Biochemist: Which surface does this nanobody cover on its target, a Uma2 family endonuclease from Streptomyces?

Target: MSVAEEHTGVITQDDFEELARVGYRIHEAIRLEFVNGKIGVKKLPDGDHGRMIIRLAQKCLQQTQGLWLHQGQGLRVGPYRSGNAIPDAVLAPDDAFEGQSDWPEPDAVLMVVEVTSWDSDTNQRDRIDKPRAYAETGIPVYLLVDRDNHELRVHWGPANGSTS

Starting nanobody: QVQLQESGGGLVQPGGSLRLSCIASGRTSRIILMGWFRQVPGKERTFVSGIIWVFDLIYYVNSVKGRFTISRDRAKNTVYLQMNSLKPEDTAVYYCAAYTTSERPMYWGQGTQVTVSS

The two are predicted to dock like this:
């Protein structure tokens, strides 16, 4: 059992961000998320995960000017920007996060990319909670890369076809 | 601003084919995604197929996989939808759409009618 199932007492976003900062200072591989009121650990990428992200980044550089596929960038997300997520990659202007805190507001974000991990504990967060949080943030595009099937799931924000 | 112009719709018998085109003009360097939606009167627009422009990746809704093929001509800023094995349920107005980096992120064409008559 790698995932805690009980809710702790009330933790504020400020408390979470301080906890995340302390964790990173202890070891830079410690990456925490705060989604749907729950603290989760962002898993380290494996080689296949990294290759997929690098391929997308290479395409981005080939296809655009001034946009980067930022990796390891935390964002404030969810309703009222009260959550904290670390997408596998973030499409935004190359200078979007210069001089910003570890958890900038996501206003310049054009697309979030997540590559799935097979794990029952992270499956809820990666396939349901985070996509919902990104949509509630107003991030217009969410791309889920299913590495097991080479499938893509794309959520085009509120303007995507489901409205008229 | 980006302007989108569709063409290629029409009347076709079941099993037939049509090729839709969508030409983008204006600030096309700001395009992130382009794709096709369709709408049946009285229903919401639904996604059909798209190209994630920045990654050169293609995406289809399940109901059209194997029958429809999306492609692009980068030099002409044009996206095509080759529709094969058409069925009466494919009858709809097809809209080209583009998501961009501008303050108005979503642009739509005027639509082109596709009718598959039985």
């Amino acid at each position: 059992m790698s995932v805690a199932e009980e809710h702790t007492g009330v933790i504020t976003q400020d408390d979470f961000e301080e906890l995340a900062r302390v964790g990173y200072r202890i070891h830079e591989a410690i990456r925490l998320e705060f989604v749907n009121g729950k603290i989760g650990v962002k898993k380290l990428p494996d080689g296949d995960h990294g290759r997929m992200i690098i391929r997308l980044a290479q395409k981005c550089l080939q296809q655009t000017q001034g946009l980067w596929l930022h990796q390891g960038q935390g964002l404030r997300v969810g309703p009222y920007r009260s959550g904290n997520a670390i997408p596998d990659a973030v499409l935004a202007p190359d200078d979007a996060f210069e001089g910003q805190s570890d958890w900038p507001e996501p206003d310049a974000v054009l697309m979030v990319v997540e590559v799935t991990s097979w794990d029952s504990d992270t499956n809820q967060r990666d396939r349901i909670d985070k996509p919902r949080a990104y949509a509630e943030t107003g991030i217009p595009v969410y791309l889920l890369v299913d590495r097991d099937n080479h499938e893509l799931r794309v959520h085009w924000g509120p303007a995507n076809g489901s409205t008229s | 601003q980006v302007q989108l112009q569709e063409s290629g719709g029409g009347l076709v018998q079941p099993g037939g084919s049509l090729r839709l085109s969508c030409i983008a003009s204006g600030r096309t360097s700001r395009i992130i995604l382009m794709g096709w939606f369709r709408q049946v009167p009285g229903k919401e627009r639904t996604f059909v197929s798209g190209i994630i422009w920045v990654f050169d990746l293609i995406y289809y809704v399940n109901s059209v996989k194997g029958r429809f093929t999306i492609s692009r001509d980068r030099a002409k800023n044009t996206v095509y939808l080759q529709m094969n094995s058409l069925k009466p349920e494919d009858t709809a107005v097809y809209y080209c759409a583009a998501y961009t980096t501008s303050e108005r992120p979503m642009y739509w064409g005027q639509g082109t009618q596709v009718t598959v008559s039985s």

Structural biologist: A largely hydrophobic patch formed by several strands, a helix and nearby loops. All structures and binding outcomes here are computed, not measured. Numbering is sequential along each chain, without an antibody scheme.

Biochemist: The starting nanobody is the current lead. Its T101, in CDR3, rests against target L110. What does T101->I do to affinity?

Structural biologist: Reduces it, by prediction. Isoleucine still meets target L110, so the contacts don't explain the loss.

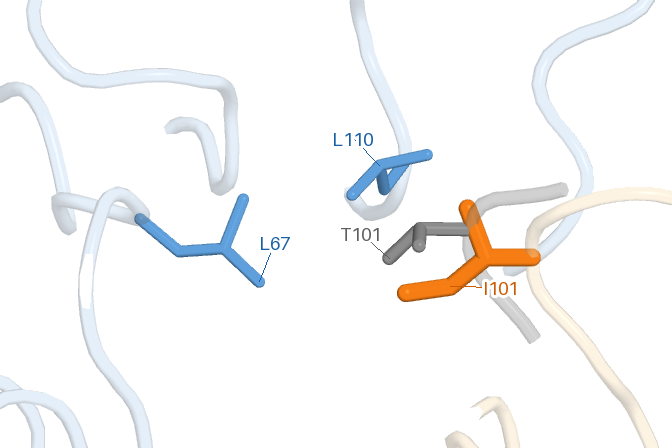
T101->I, with the old side chain gray, the new one orange, and target L67 and L110 blue. In every panel, a dashed line is a polar contact in that particular model; a bond that most other predictions lack is treated as absent in the text.

Biochemist: In CDR2, V54 touches target T64 and L91 and shares a backbone hydrogen bond with target C60. Is V54->Y favourable or unfavourable?

Structural biologist: Strongly unfavourable in the model, with no reliable binding pose. A large ring probably cannot fit where the backbones approach so closely.

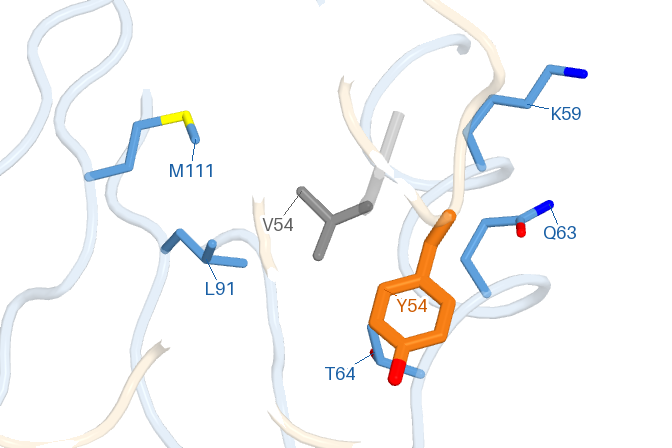
V54->Y, overlaid on the earlier pose, near target T64 and L91.

Biochemist: Binder W53 grazes target Q63, while F55 nestles among target L56, C60, L69, M111, V113 and L143. With W53->Y/F55->I, would binding remain the same?

Structural biologist: No, predicted binding falls sharply, and placement is uncertain. Isoleucine may underfill that hydrophobic pocket, though either mutation could be responsible.

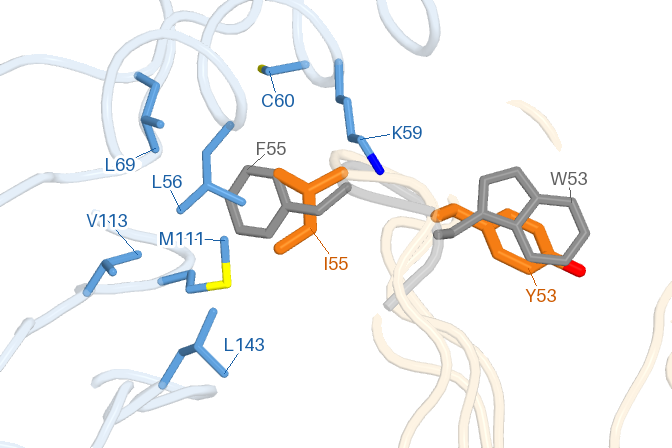
W53->Y/F55->I with target L56, C60, M111 and L143.

Biochemist: I32, in CDR1, brushes target L91, L110 and M111, and V54 adjoins the target helix. What does I32->Q/V54->I do to affinity?

Structural biologist: Greatly reduces it in the prediction, leaving no trustworthy pose. Polarity near hydrophobic residues or crowding at the helix could explain it.

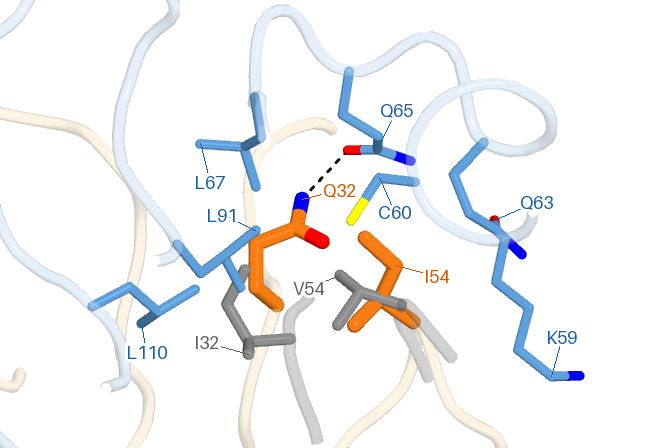
I32->Q/V54->I with target C60, L91 and L110.

Biochemist: State whether F55->Y alone, in the pocket around target M111, is favourable or unfavourable.

Structural biologist: Predicted to be highly unfavourable. No convincing complex forms. Tyrosine adds only a hydroxyl, so the pocket probably lacks room or a hydrogen-bond partner for it.

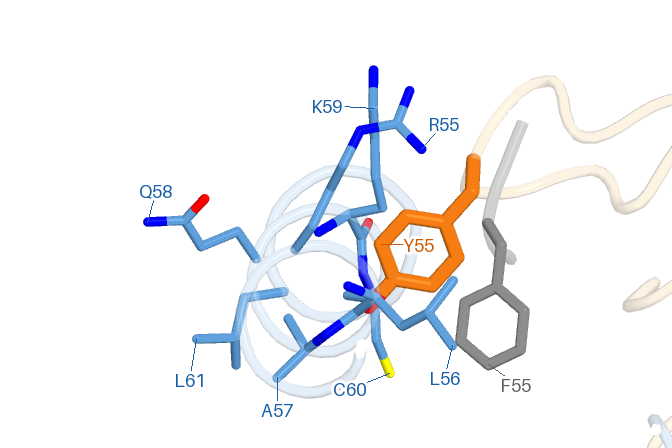
F55->Y, overlaid on the earlier pose, near target L56 and C60.

Biochemist: Beside that pocket, binder D56 skims target K59. If F55->L/D56->I were the only difference from the current lead, would binding hold?

Structural biologist: No, modelled binding drops steeply, without a dependable pose. Leucine may not replace the ring's broad surface, and losing a negative charge near lysine could also cost something.

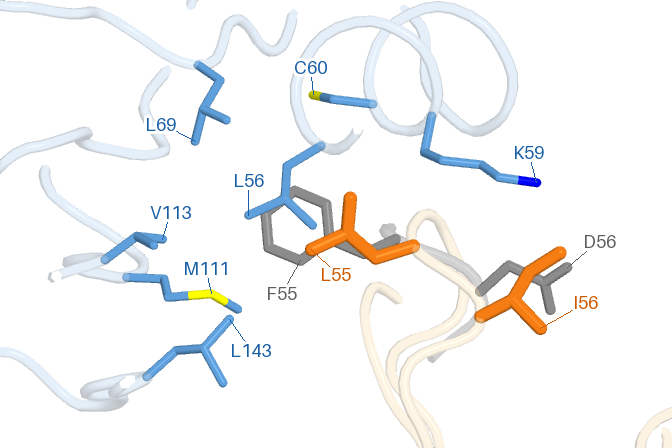
F55->L/D56->I, overlaid on the earlier pose, near target K59 and M111.

Biochemist: Binder L57 lies against target L56 and L152, next to the F55 pocket. How does F55->Y/L57->V affect affinity?

Structural biologist: Predicted affinity is far lower, and the pose is unresolved. F55->Y does that alone, so the valine's effect is hidden.

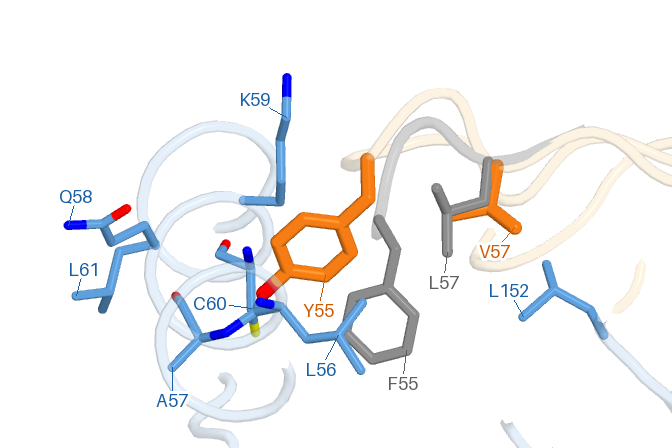
F55->Y/L57->V, overlaid on the earlier pose, near target L56 and L152.

Biochemist: F55->Y/T101->V changes the pocket residue and a contact with target L110. Favourable or unfavourable?

Structural biologist: Very unfavourable, as computed. There is no credible placement, and the tyrosine is probably explanation enough.

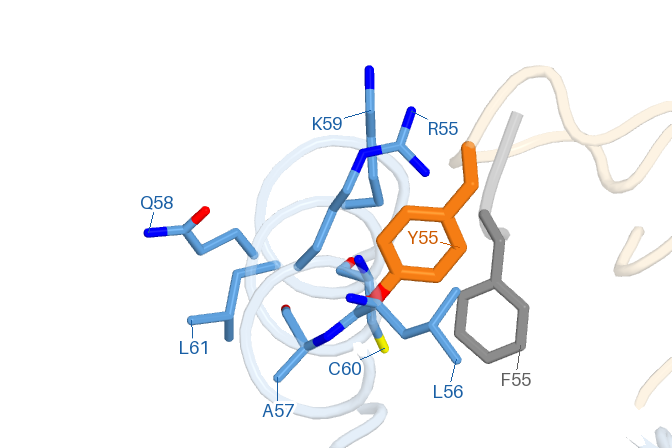
F55->Y, overlaid on the earlier pose, beside target L56, K59 and C60.

Biochemist: M106, in CDR3, leans on target W156. With only M106->I, would binding remain the same?

Structural biologist: Yes, roughly, by prediction, so the current lead stays. Isoleucine keeps that contact, and binder Y59 gains a hydrogen bond to the same tryptophan. Methionine itself seems dispensable.

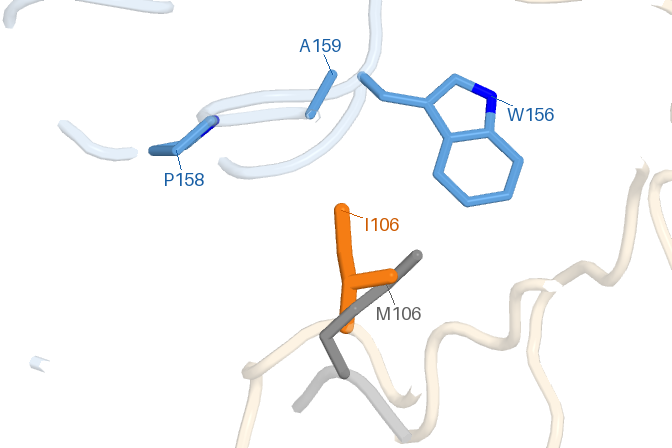
M106->I with target W156 and P158.

Biochemist: Binder A97 just reaches target W156, and F55 fills its pocket. What does F55->Q/A97->M do to affinity?

Structural biologist: Cuts it severely in the model, with no settled pose. Burying an amide among hydrophobic side chains is probably costly, and methionine might crowd the tryptophan.

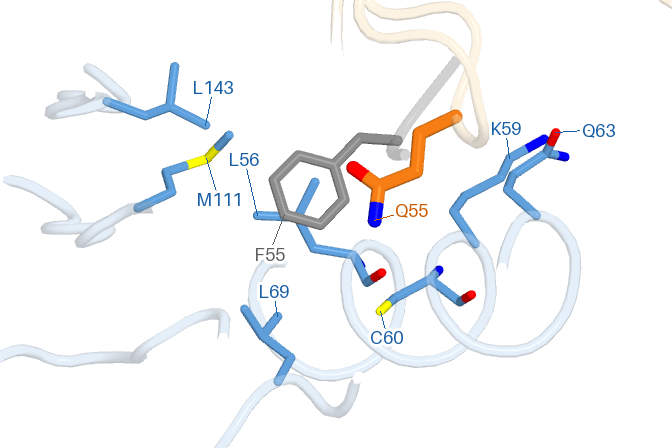
F55->Q, overlaid on the earlier pose, near target L69, M111 and L143.

Biochemist: G35, in CDR1, also lies at the edge of target W156. Paired with a pocket mutation as G35->K/F55->Y, is changing it favourable or unfavourable?

Structural biologist: The pair is predicted to be markedly unfavourable. The mutant cannot be placed reliably, and with tyrosine present, lysine cannot be judged separately.

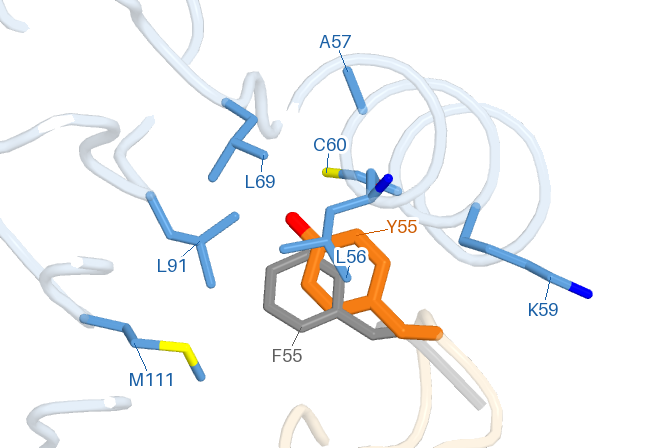
F55->Y, overlaid on the earlier pose, near target L69, L91 and M111.

Biochemist: Binder I52 meets target L143, and L57 meets target L56 and L152. Would I52->N/L57->P leave binding unchanged?

Structural biologist: No, expected binding is much weaker, with no clear pose. Asparagine may sacrifice hydrophobic contact, and proline may distort CDR2.

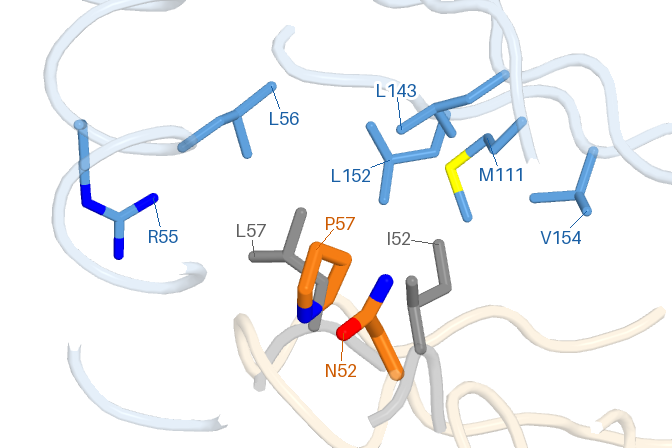
I52->N/L57->P, overlaid on the earlier pose, near target L143 and L152.

Biochemist: What does I52->L/L57->Y, facing those same target leucines, do to affinity?

Structural biologist: Lowers predicted affinity drastically, again without a firm pose. Both replacements are largely hydrophobic, which suggests shape matters at one or both positions.

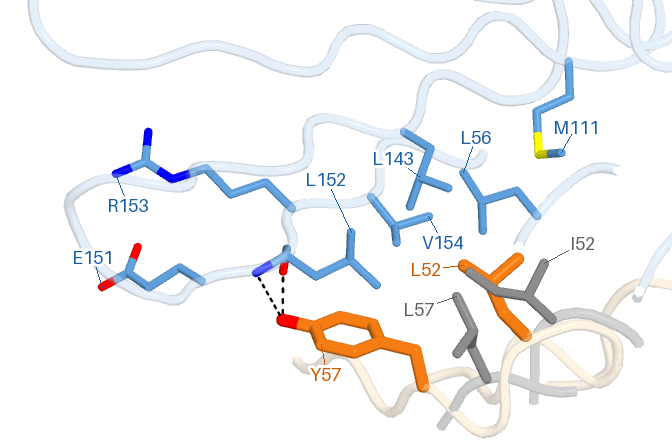
I52->L/L57->Y with target L56, L143 and L152.

Biochemist: I32->V/D56->Y alters light contacts, the first with target L91, L110 and M111, the second with target K59. Favourable or unfavourable?

Structural biologist: Heavily unfavourable in the prediction. The pose becomes uncertain, and such marginal contacts don't explain so large a loss.

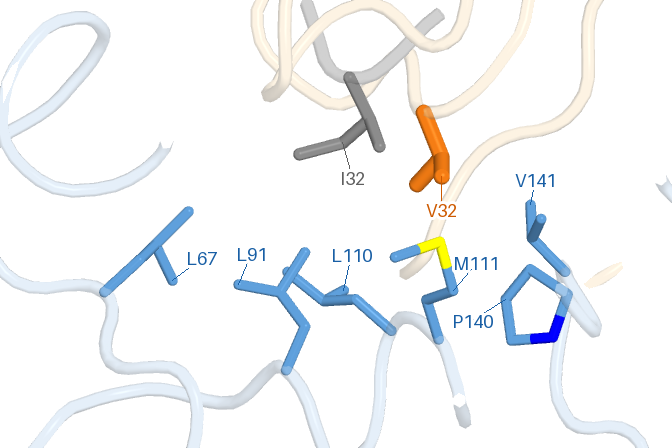
I32->V with target L91, L110 and M111.

Biochemist: If D56->Q, beside target K59, were the only difference, would binding remain the same?

Structural biologist: No, it is predicted to decrease. Glutamine settles against target Q63, which loses its hydrogen bond from binder R72. That bond need not be the cause; the missing negative charge may matter.

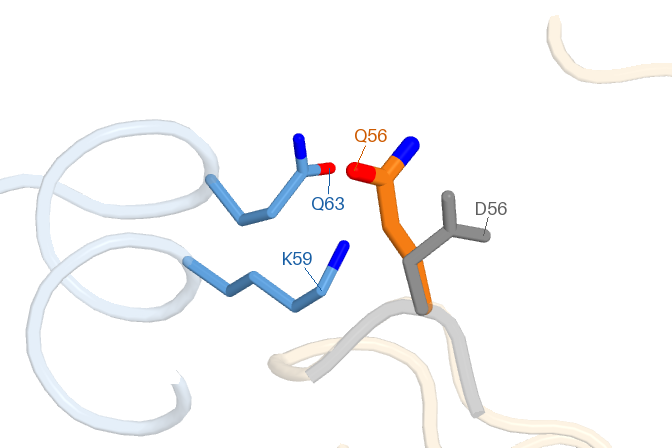
D56->Q with target K59 and Q63.

Biochemist: Binder L33 touches target V141 and W156, and Y99 touches target P140 and V141. What does L33->I/Y99->L do to affinity?

Structural biologist: Raises it, by prediction, and this mutant becomes the current lead. Both positions keep their partners, and binder A97 now presses on target W156. Binder V54 loses target L91, F55 loses target V113, and R72 loses its bond to target Q63. The new aliphatic pair may seat the nanobody closer to the tryptophan, but neither mutation can take individual credit.

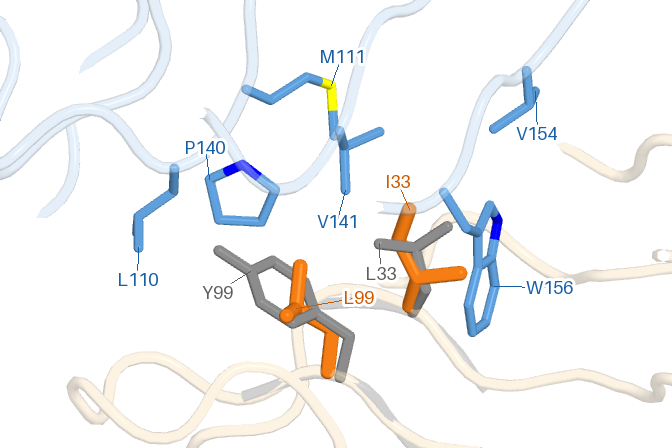
L33->I/Y99->L with target P140, V141 and W156.

Biochemist: Binder T101 contacts target L110, while R104 has no steady partner. State whether T101->S/R104->K is favourable or unfavourable.

Structural biologist: Favourable in the model, so both join the current lead. Serine contacts target L67 instead, and lysine has no steady partner either. Binder F47 gains target V154 and M106 gains target P158, while F55 loses target C60. A smaller residue at 101 might let CDR3 settle differently, though the mutations' effects aren't separated.

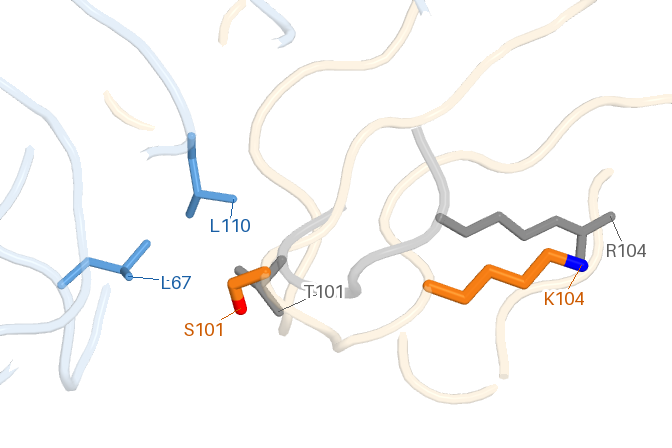
T101->S/R104->K with target L67 and L110.

Biochemist: Binder M106 now lies against target W156 and P158. With only M106->T, would binding remain the same?

Structural biologist: No, predicted binding increases, and the mutation is kept. Threonine retains both contacts and adds a hydrogen bond to target W156. Similarly branched isoleucine looks neutral, albeit in an earlier background, so the hydroxyl probably helps.

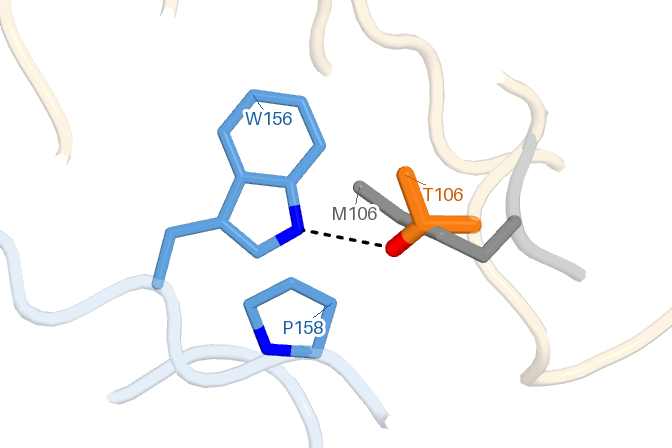
M106->T with target W156 and P158.

Biochemist: Which design is best overall?

Structural biologist: The one carrying L33->I/Y99->L/T101->S/R104->K/M106->T. It is predicted to bind far better than the start, with a confidently modelled interface.

Final nanobody: QVQLQESGGGLVQPGGSLRLSCIASGRTSRIIIMGWFRQVPGKERTFVSGIIWVFDLIYYVNSVKGRFTISRDRAKNTVYLQMNSLKPEDTAVYYCAALTSSEKPTYWGQGTQVTVSS

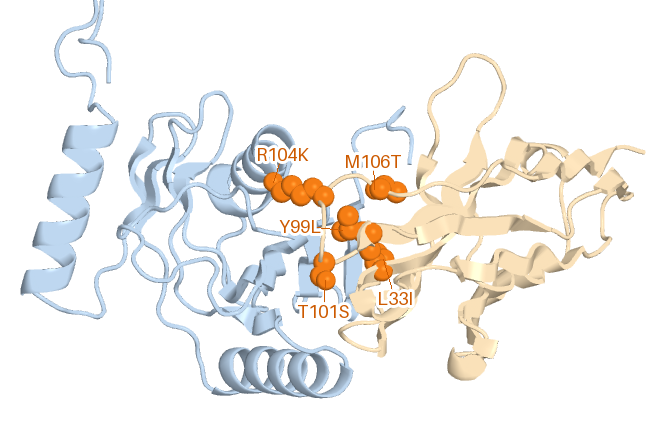
The final complex, with the target pale blue, the binder pale orange and the mutated side chains as orange spheres.

Biochemist: What does this target want from a binder?

Structural biologist: The predictions favour two anchors. One is CDR2, with phenylalanine at 55 in the pocket of target L56, L69, M111, V113 and L143. Around it belong a compact V54, backbone-bonded to target C60, and aliphatic I52 and L57 against the strands. Binder D56 and R74 hydrogen-bond to target Q63 in the final model.

The other surrounds target W156 and P158, using the binder's framework aromatics F37, F47 and W108, aliphatic I33, A97 and L99, and a small hydrogen-bonding threonine at 106. Binder S101 and K104 are favoured as a pair, with the lysine reaching the backbone of target D107 in the final model.

The predictions argue against tyrosine at binder 54 or 55, glutamine at 56 and isoleucine at 101. Every mutant altering CDR2 fares worse, though many carry two mutations, so the favoured course is to preserve that loop and refine the side chains around target W156.